Side-chain swaps in a nanobody against an actinomycete peptide methionine sulfoxide reductase

Target sequence: MDQEATEAARLFARVPLGHSTVRYAGRTWSLTRSEQVGGRSQKVWAEERGGTAVVSANLYSPGDGADRFRPCEMPAAVVLDFLAGWEPT

Starting nanobody (VHH) sequence: ELQLVESGGGLVQAGGSLTVSCAASGFTFSSYDMGWSRQAPGKERELVAYIYNDGDTVYEDTVKGRFTISRDNAKNTLYLQMNSLKPEDTAMYYCARYSPRNFDPDYWGQGTQVTVSG

Predicted structure:
């Protein structure tokens, strides 16, 4: 039913809270995971170093409901591919 | 010039209702997540409710079911409807604009006082 949000939640959990520098698709990116409301509202924001590309999405749970995955004006595949493919530096 | 101006605060009896508003100007309101926070005397400012730019909402547990955050992007206005008010809801209520990069507010209004008696 909401397999995309389930996958997104799994991939979000792999990103360390706070700021990281990572490798993705041959480039260095800054990657930040933030949360509020006890972790029920989360955000990832990644910026390509030396370029202008951004990858961003929200993940949140409105209480006892299922997680909702919200890419920020980009296809979900762009975000999910990034979150699955980044590597620690 | 970027501005957030709260209004609608006042004195309300316990169990009552009140709506506070925040008029936004100087930026593209519809592009930003927004929120209400409150600060009671002697306490740290705490998030009350958050609304994403697409209209989805998240609430702090102590207000969930009693408070409703909403936005009118055509009027550049953020709202907080507060029902079933309790004395512990007494605080200065602040409108905040949120950075797209994280959950750090990058601009605050001056606040509107809500006082719940009885």
């Amino acid at each position: 039913m909401d397999q995309e949000a389930t996958e997104a939640a799994r991939l979000f959990a792999r990103v360390p809270l706070g700021h990281s520098t990572v490798r993705y698709a041959g480039r260095t990116w800054s990657l930040t995971r933030s949360e509020q409301v006890g972790g029920r509202s989360q955000k990832v924001w990644a910026e390509e170093r030396g370029g202008t590309a951004v990858v961003s999405a929200n993940l949140y749970s409105p209480g006892d409901g299922a997680d909702r995955f919200r890419p920020c004006e980009m296809p979900a595949a762009v975000v999910l591919d990034f979150l699955a493919g980044w590597e620690p530096t | 010039e970027l501005q957030l101006v709260e209004s609608g605060g006042g004195l309300v009896q316990a169990g009552g209702s009140l709506t506070v508003s925040c008029a936004a100007s100087g930026f593209t309101f519809s592009s930003y997540d927004m929120g209400w926070s409150r600060q009671a005397p002697g306490k740290e400012r705490e998030l009350v409710a958050y609304i994403y730019n697409d209209g989805d909402t998240v609430y702090e547990d102590t207000v969930k079911g009693r408070f409703t955050i909403s936005r009118d992007n055509a009027k550049n206005t953020l709202y907080l409807q507060m029902n079933s008010l309790k004395p512990e809801d007494t605080a200065m209520y602040y409108c905040a604009r949120y950075s797209p990069r994280n959950f750090d507010p990058d601009y605050w209004g001056q606040g509107t006082q809500v006082t719940v008696s009885g």

The site on the target, peptide methionine sulfoxide reductase from Actinomycetes, lay mostly on beta strands. It included the stretch from Ser34 to Lys43, the neighboring Trp45 and Glu47, and a patch formed by Asn58, Tyr60, Arg68 and Arg70. The nanobody met it chiefly with CDR2 and CDR3, helped by CDR1 and the framework. All structures and outcomes here were computed, not measured.

Residues are numbered sequentially along each chain, not by an antibody scheme. Each design made one swap in the best design so far, called the parent, and was compared with it.

The Phe103Trp design, built from the starting nanobody, was predicted to be a far weaker binder. In CDR3, Phe103 had nestled against target Ser34, Glu35, Gln36, Ser41, Gln42 and Lys43. With tryptophan there, the binder could not be placed reliably, possibly because the larger ring did not fit the space.

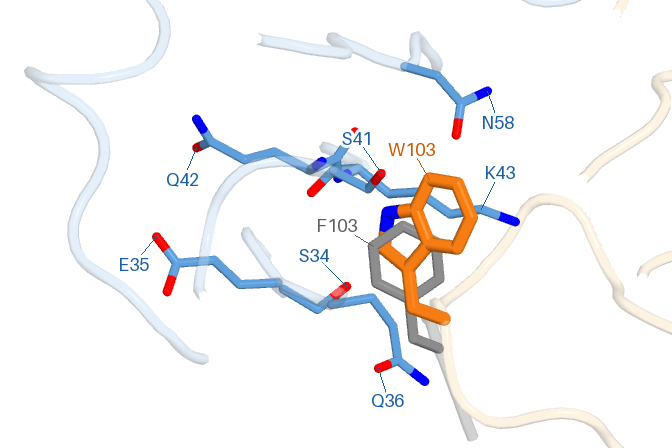
Phe103Trp near target Ser34, Gln36, Ser41 and Lys43, with the old side chain gray, the new one orange and target residues blue. Throughout, dashed lines are the polar contacts of just the one model drawn; some don't hold up in repeat predictions, and the text doesn't count them.

Applied to the parent, Thr57Ala favored binding in the prediction. Thr57 in CDR2 had made no lasting contact with the target, and alanine only grazed target Pro62, so the contacts did not explain the gain. This design became the parent.

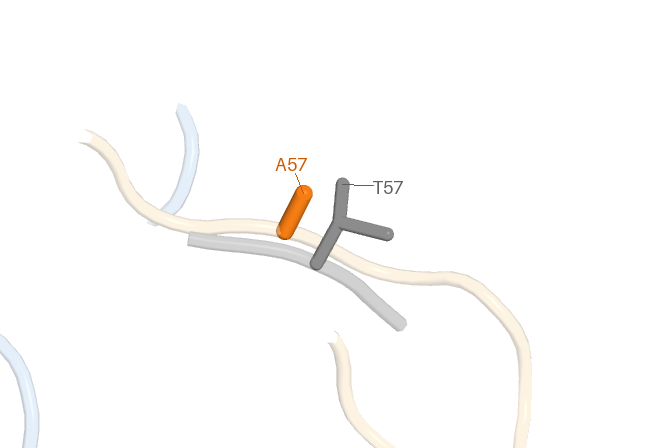
Thr57Ala, with no target residue near enough to be drawn.

Asp33Asn was expected to be highly detrimental to binding. Asp33 in CDR1 had formed a salt bridge with target Lys43 in the starting complex, although the two only just met in this parent. The asparagine design gave no dependable pose. Since asparagine keeps the shape of aspartate without its charge, the negative charge probably mattered.

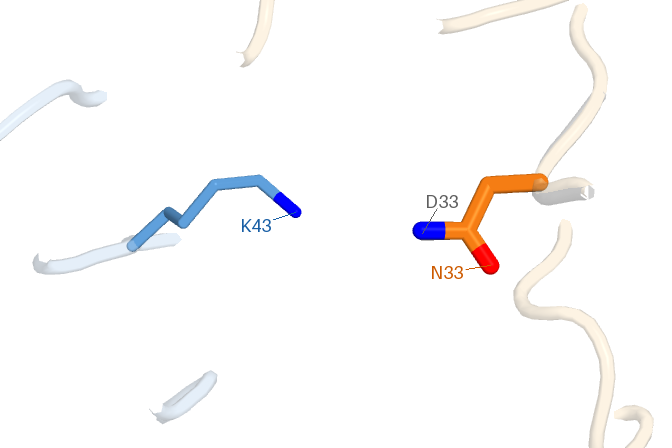
Asp33Asn laid onto the parent's pose, beside target Lys43.

Tyr52Ile weakened the modelled interaction. Tyr52 in CDR2 had hydrogen-bonded to target Ser41 and rested against Asn58 and Tyr60, whereas the placement of the isoleucine design was uncertain. A short, branched side chain may have been a poor substitute for a flat ring on this surface.

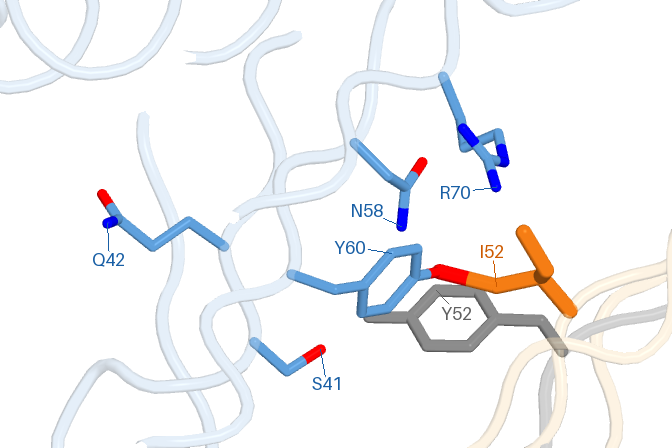
Tyr52Ile with target Ser41, Asn58 and Tyr60.

As far as predicted binding went, Arg101Tyr was severely detrimental. Arg101 in CDR3 had lain against target Trp45 and formed a salt bridge with Glu47. Tyrosine cannot supply that charge, which may have contributed, but there was no trustworthy pose from which to read its contacts.

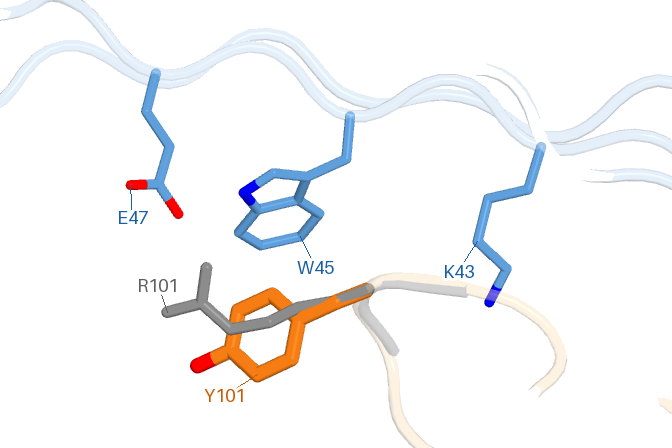
Arg101Tyr with target Lys43, Trp45 and Glu47.

The Asp54Phe design was computed to be a far stronger binder than its parent. Asp54 in CDR2 had formed a salt bridge with target Arg70, while phenylalanine packed against both Arg70 and Tyr60. Binder Asp56 also lost its bridge to Arg70. An aromatic face suits both a tyrosine ring and the flat, charged end of an arginine, and that packing plausibly outweighed ion pairs that had to compete with water. The swap was carried forward with Thr57Ala.

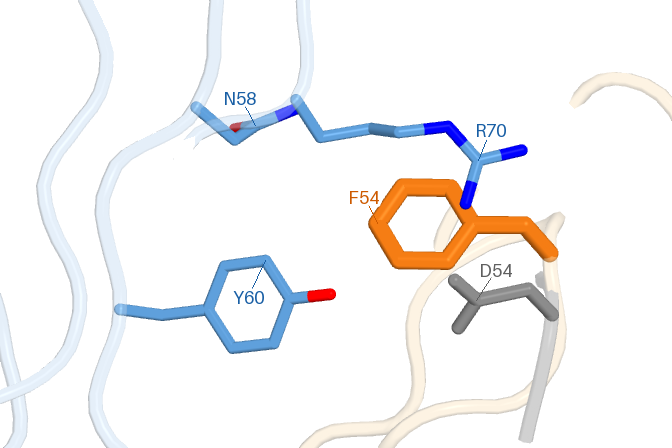
Asp54Phe with target Asn58, Tyr60 and Arg70.

Applied to the new parent, Tyr98Phe strongly disfavored modelled binding. Either ring at this CDR3 position only brushed target Gln36, but contacts shifted elsewhere. Binder Asp33 lost its salt bridge to target Lys43, binder Tyr50 left Gln36, and binder Tyr59 lost its backbone hydrogen bond to target Arg40. In exchange, binder Leu47 reached target Val37 and binder Phe103 gained a backbone hydrogen bond to Gln36. The hydroxyl may therefore have acted indirectly, by holding the binding face in shape.

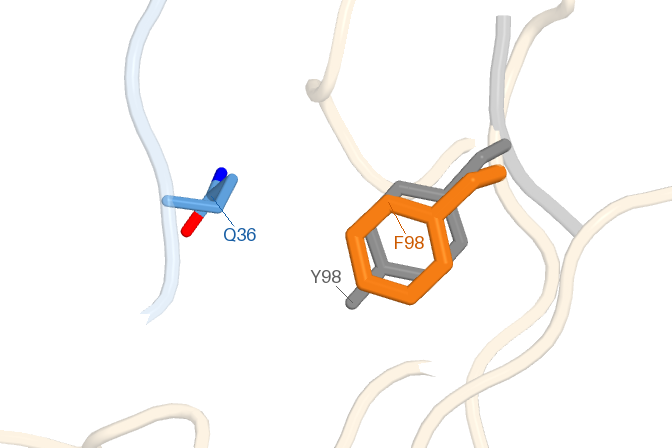
Tyr98Phe beside target Gln36.

Arg101Ile was predicted to be detrimental relative to the parent. Isoleucine still leaned on target Trp45, but the salt bridge to Glu47 was gone. Hydrophobic contact apparently replaced only part of what arginine had provided.

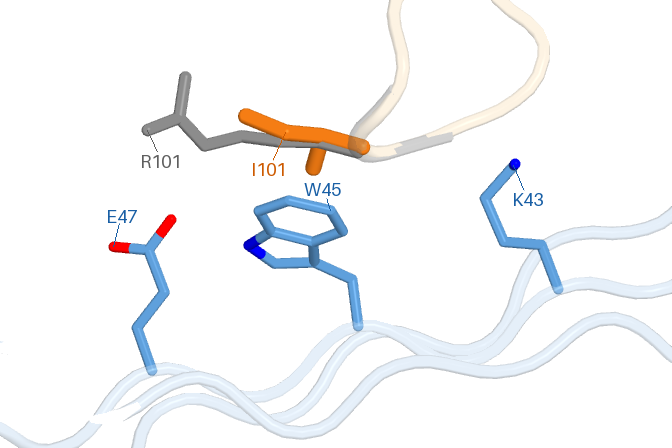
Arg101Ile near target Lys43, Trp45 and Glu47.

Arg101Tyr, now made in the parent carrying Phe54, weakened the computed interaction. This time the complex could be modelled, with tyrosine against target Trp45 and no bridge to Glu47. Both an aliphatic and an aromatic replacement had thus kept the packing and still fallen short, which pointed to the positive charge.

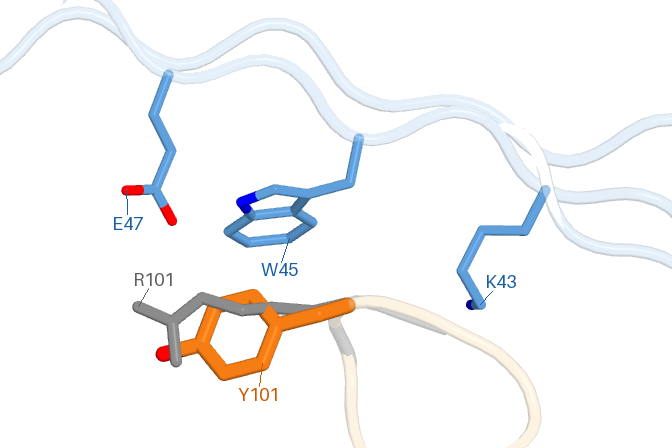
Arg101Tyr alongside target Lys43, Trp45 and Glu47.

For predicted binding, Asp56Trp was detrimental. Asp56 in CDR2 had packed against target Tyr60, hydrogen-bonded to it and formed a salt bridge with Arg68. Tryptophan spread across target Tyr60, Arg68, Phe69 and Arg70 without those polar bonds, and binder Tyr52 and Phe54 both came away from Tyr60. The wider footprint seemed a poor trade, even though binder Lys64 no longer sat near the like charge of target Arg40.

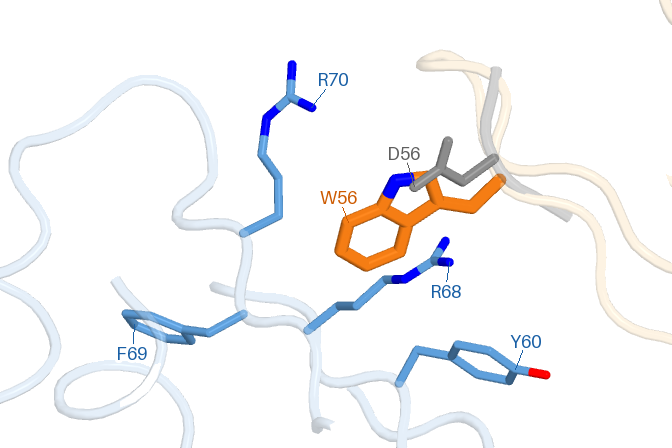
Asp56Trp with target Tyr60, Arg68, Phe69 and Arg70.

The Tyr50Phe design was predicted to bind about as well as the parent. Both rings at this CDR2 position lay against target Gln36, suggesting that the hydroxyl added little. The parent kept Tyr50.

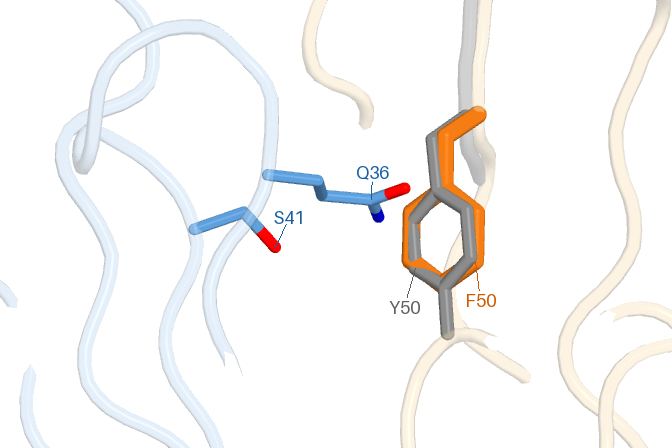
Tyr50Phe with target Gln36 and Ser41.

Applied to the parent, Phe103His heavily disfavored computed binding. Histidine kept much of the old packing, though not with target Glu35, and added hydrogen bonds to Ser34 and Ser41 and a backbone hydrogen bond to Gln36. Binder Leu47 and Glu60 reached target Val37, but binder Asp33, Tyr50 and Pro100 lost their respective links to target Lys43, Gln36 and Trp45. The new bonds may not have repaid the cost of stripping water from a smaller, more polar ring.

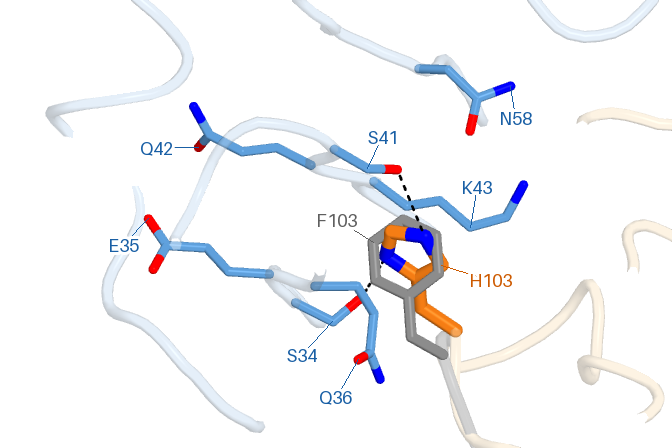
Phe103His among target Ser34, Glu35, Gln36, Ser41 and Lys43.

Pro100Asp was expected to be roughly neutral for binding. Proline and aspartate at this CDR3 position both rested on target Trp45, so that contact did not seem to need the proline ring. The swap was not carried forward.

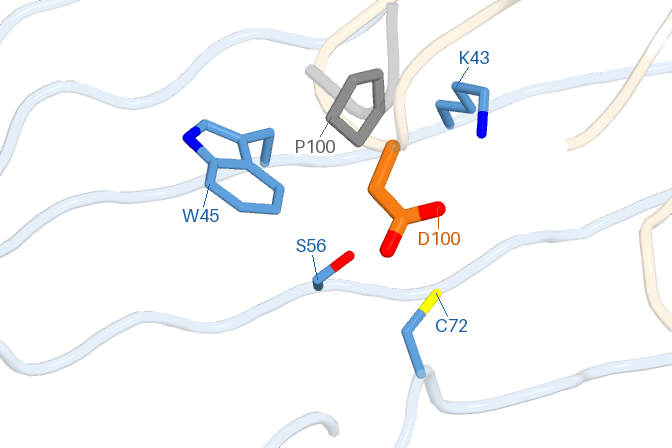
Pro100Asp with target Lys43, Trp45, Ser56 and Cys72.

Tyr52Phe strengthened the predicted interaction. The ring stayed against target Asn58 and Tyr60 while giving up the hydrogen bond to Ser41. Binder Val58 now packed against that serine, and binder Glu60 against target Val37. Taken with the isoleucine result, this suggested that the ring was the useful part and that removing the hydroxyl let nearby residues settle closer. This design became the parent.

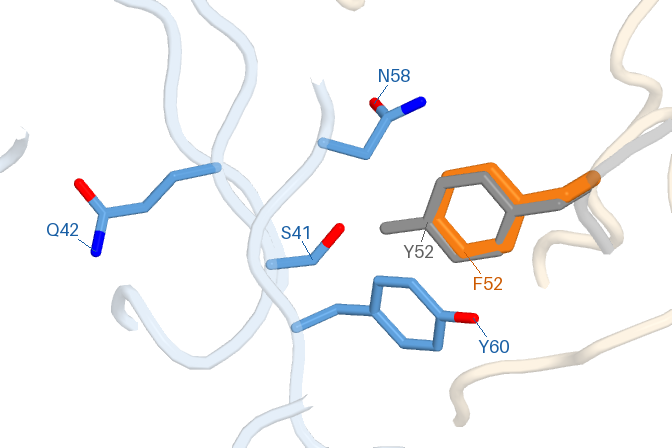
Tyr52Phe with target Ser41, Gln42, Asn58 and Tyr60.

In terms of modelled binding, Phe103Tyr was highly detrimental. Tyrosine retained the packing of phenylalanine and added hydrogen bonds to target Ser41, Asn58 and the backbone of Gln42. However, binder Val58 parted from Ser41, and binder Tyr59 lost its backbone hydrogen bond to target Arg40. Making room for the hydroxyl probably disturbed the adjacent CDR2 contacts.

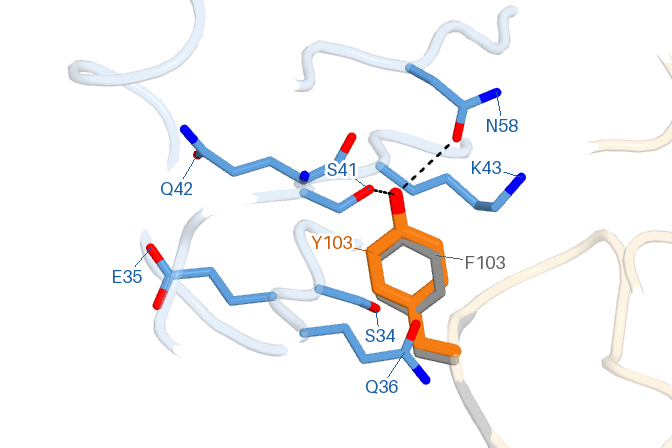
Phe103Tyr among target Gln36, Ser41, Gln42, Lys43 and Asn58.

The Asn102Arg design was computed to be a much weaker binder than the parent. Asn102 in CDR3 had only skimmed target Ser34 and Lys43, and the arginine design had no well-defined pose. A long, positive side chain near Lys43 could have caused crowding or repulsion, but the contacts left the cause open.

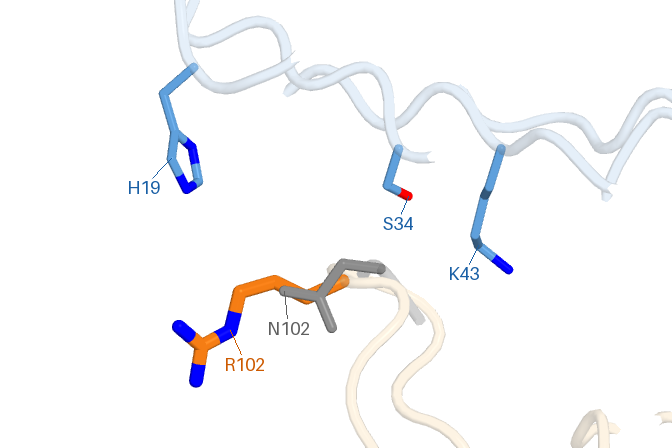
Asn102Arg with target His19, Ser34 and Lys43.

Applied to the parent, Phe52Asn sharply disfavored predicted binding. It removed the ring that had covered target Asn58 and Tyr60, and no reliable complex emerged. As with isoleucine, the result was consistent with a need for an aromatic side chain at binder position 52.

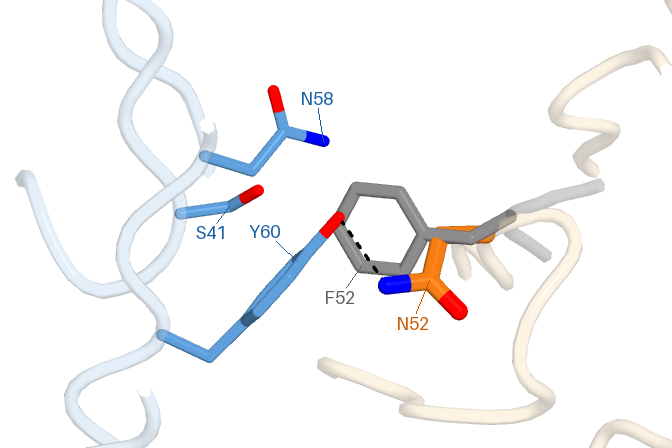
Phe52Asn with target Ser41, Asn58 and Tyr60.

Asp56Ile was expected to be very detrimental relative to the parent. Isoleucine touched target Tyr60 and Arg68 but could make neither the hydrogen bond nor the salt bridge of aspartate. Binder Phe54, Val58 and Glu60 also lost their respective packing against target Tyr60, Ser41 and Val37. As with tryptophan, a hydrophobic replacement unsettled its neighbors, suggesting that the polar bonds of Asp56 helped to position CDR2.

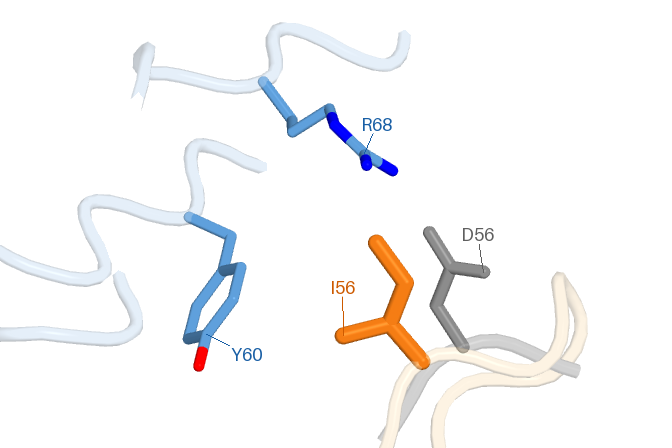
Asp56Ile with target Tyr60 and Arg68.

Phe103His, repeated in the parent carrying Phe52, greatly weakened the modelled interaction. Histidine again hydrogen-bonded to target Ser34 and Ser41, but lacked phenylalanine's packing against Ser34 and Glu35. Binder Leu47 gained contact with target Val37, while binder Tyr50, Val58 and Tyr59 lost their respective links to target Gln36, Ser41 and Arg40. In both parents, a polar ring seemed to seat the binder less well.

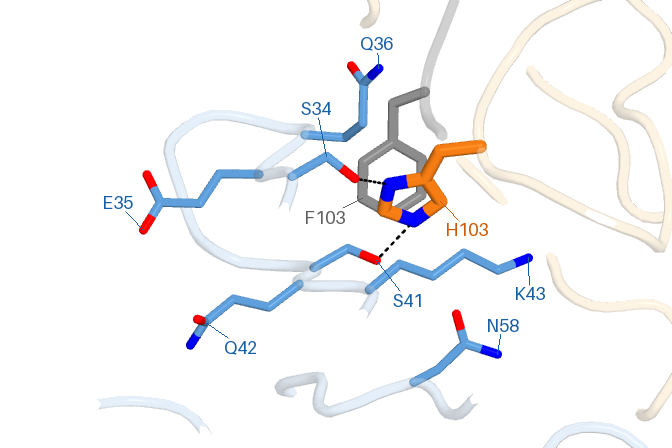
Phe103His near target Ser34, Glu35, Gln36, Ser41 and Gln42.

The best design overall was Tyr52Phe + Asp54Phe + Thr57Ala, with all its swaps in CDR2. It was predicted to bind far better than the starting nanobody, and its interface was modelled with confidence.

Final sequence: ELQLVESGGGLVQAGGSLTVSCAASGFTFSSYDMGWSRQAPGKERELVAYIFNFGDAVYEDTVKGRFTISRDNAKNTLYLQMNSLKPEDTAMYYCARYSPRNFDPDYWGQGTQVTVSG

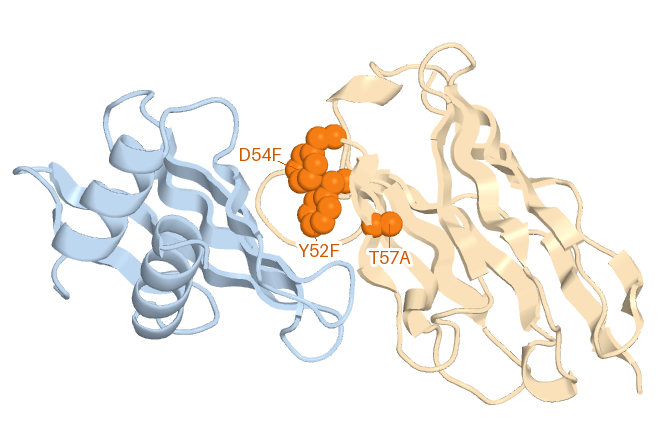
The whole final complex, with the target pale blue, the binder pale orange and the side chains of binder Phe52, Phe54 and Ala57 as orange spheres.

The predictions favored a binder that laid nonpolar aromatic rings on the target's strands. Binder Phe103 fitted among target Ser34 to Gln36 and Ser41 to Lys43, binder Phe52 covered target Asn58 and Tyr60, and binder Phe54 met target Tyr60 and Arg70. Around these rings they favored particular charge pairs: binder Asp33 with target Lys43, binder Asp56 with target Arg68 while also hydrogen-bonding to Tyr60, and binder Arg101 with target Glu47 while resting on Trp45. Elsewhere in the binder, alanine was preferred to threonine at 57, and positions 50 and 100 tolerated phenylalanine and aspartate respectively.

The predictions argued against a larger or more polar ring at binder position 103, a nonaromatic residue at 52, and loss of the charge at 33, 56 or 101. They also favored keeping Tyr98 and Asn102, slight as their contacts were. Extra hydrogen bonds or a wider footprint did not improve predicted binding in designs where other binder residues lost their hold on the target.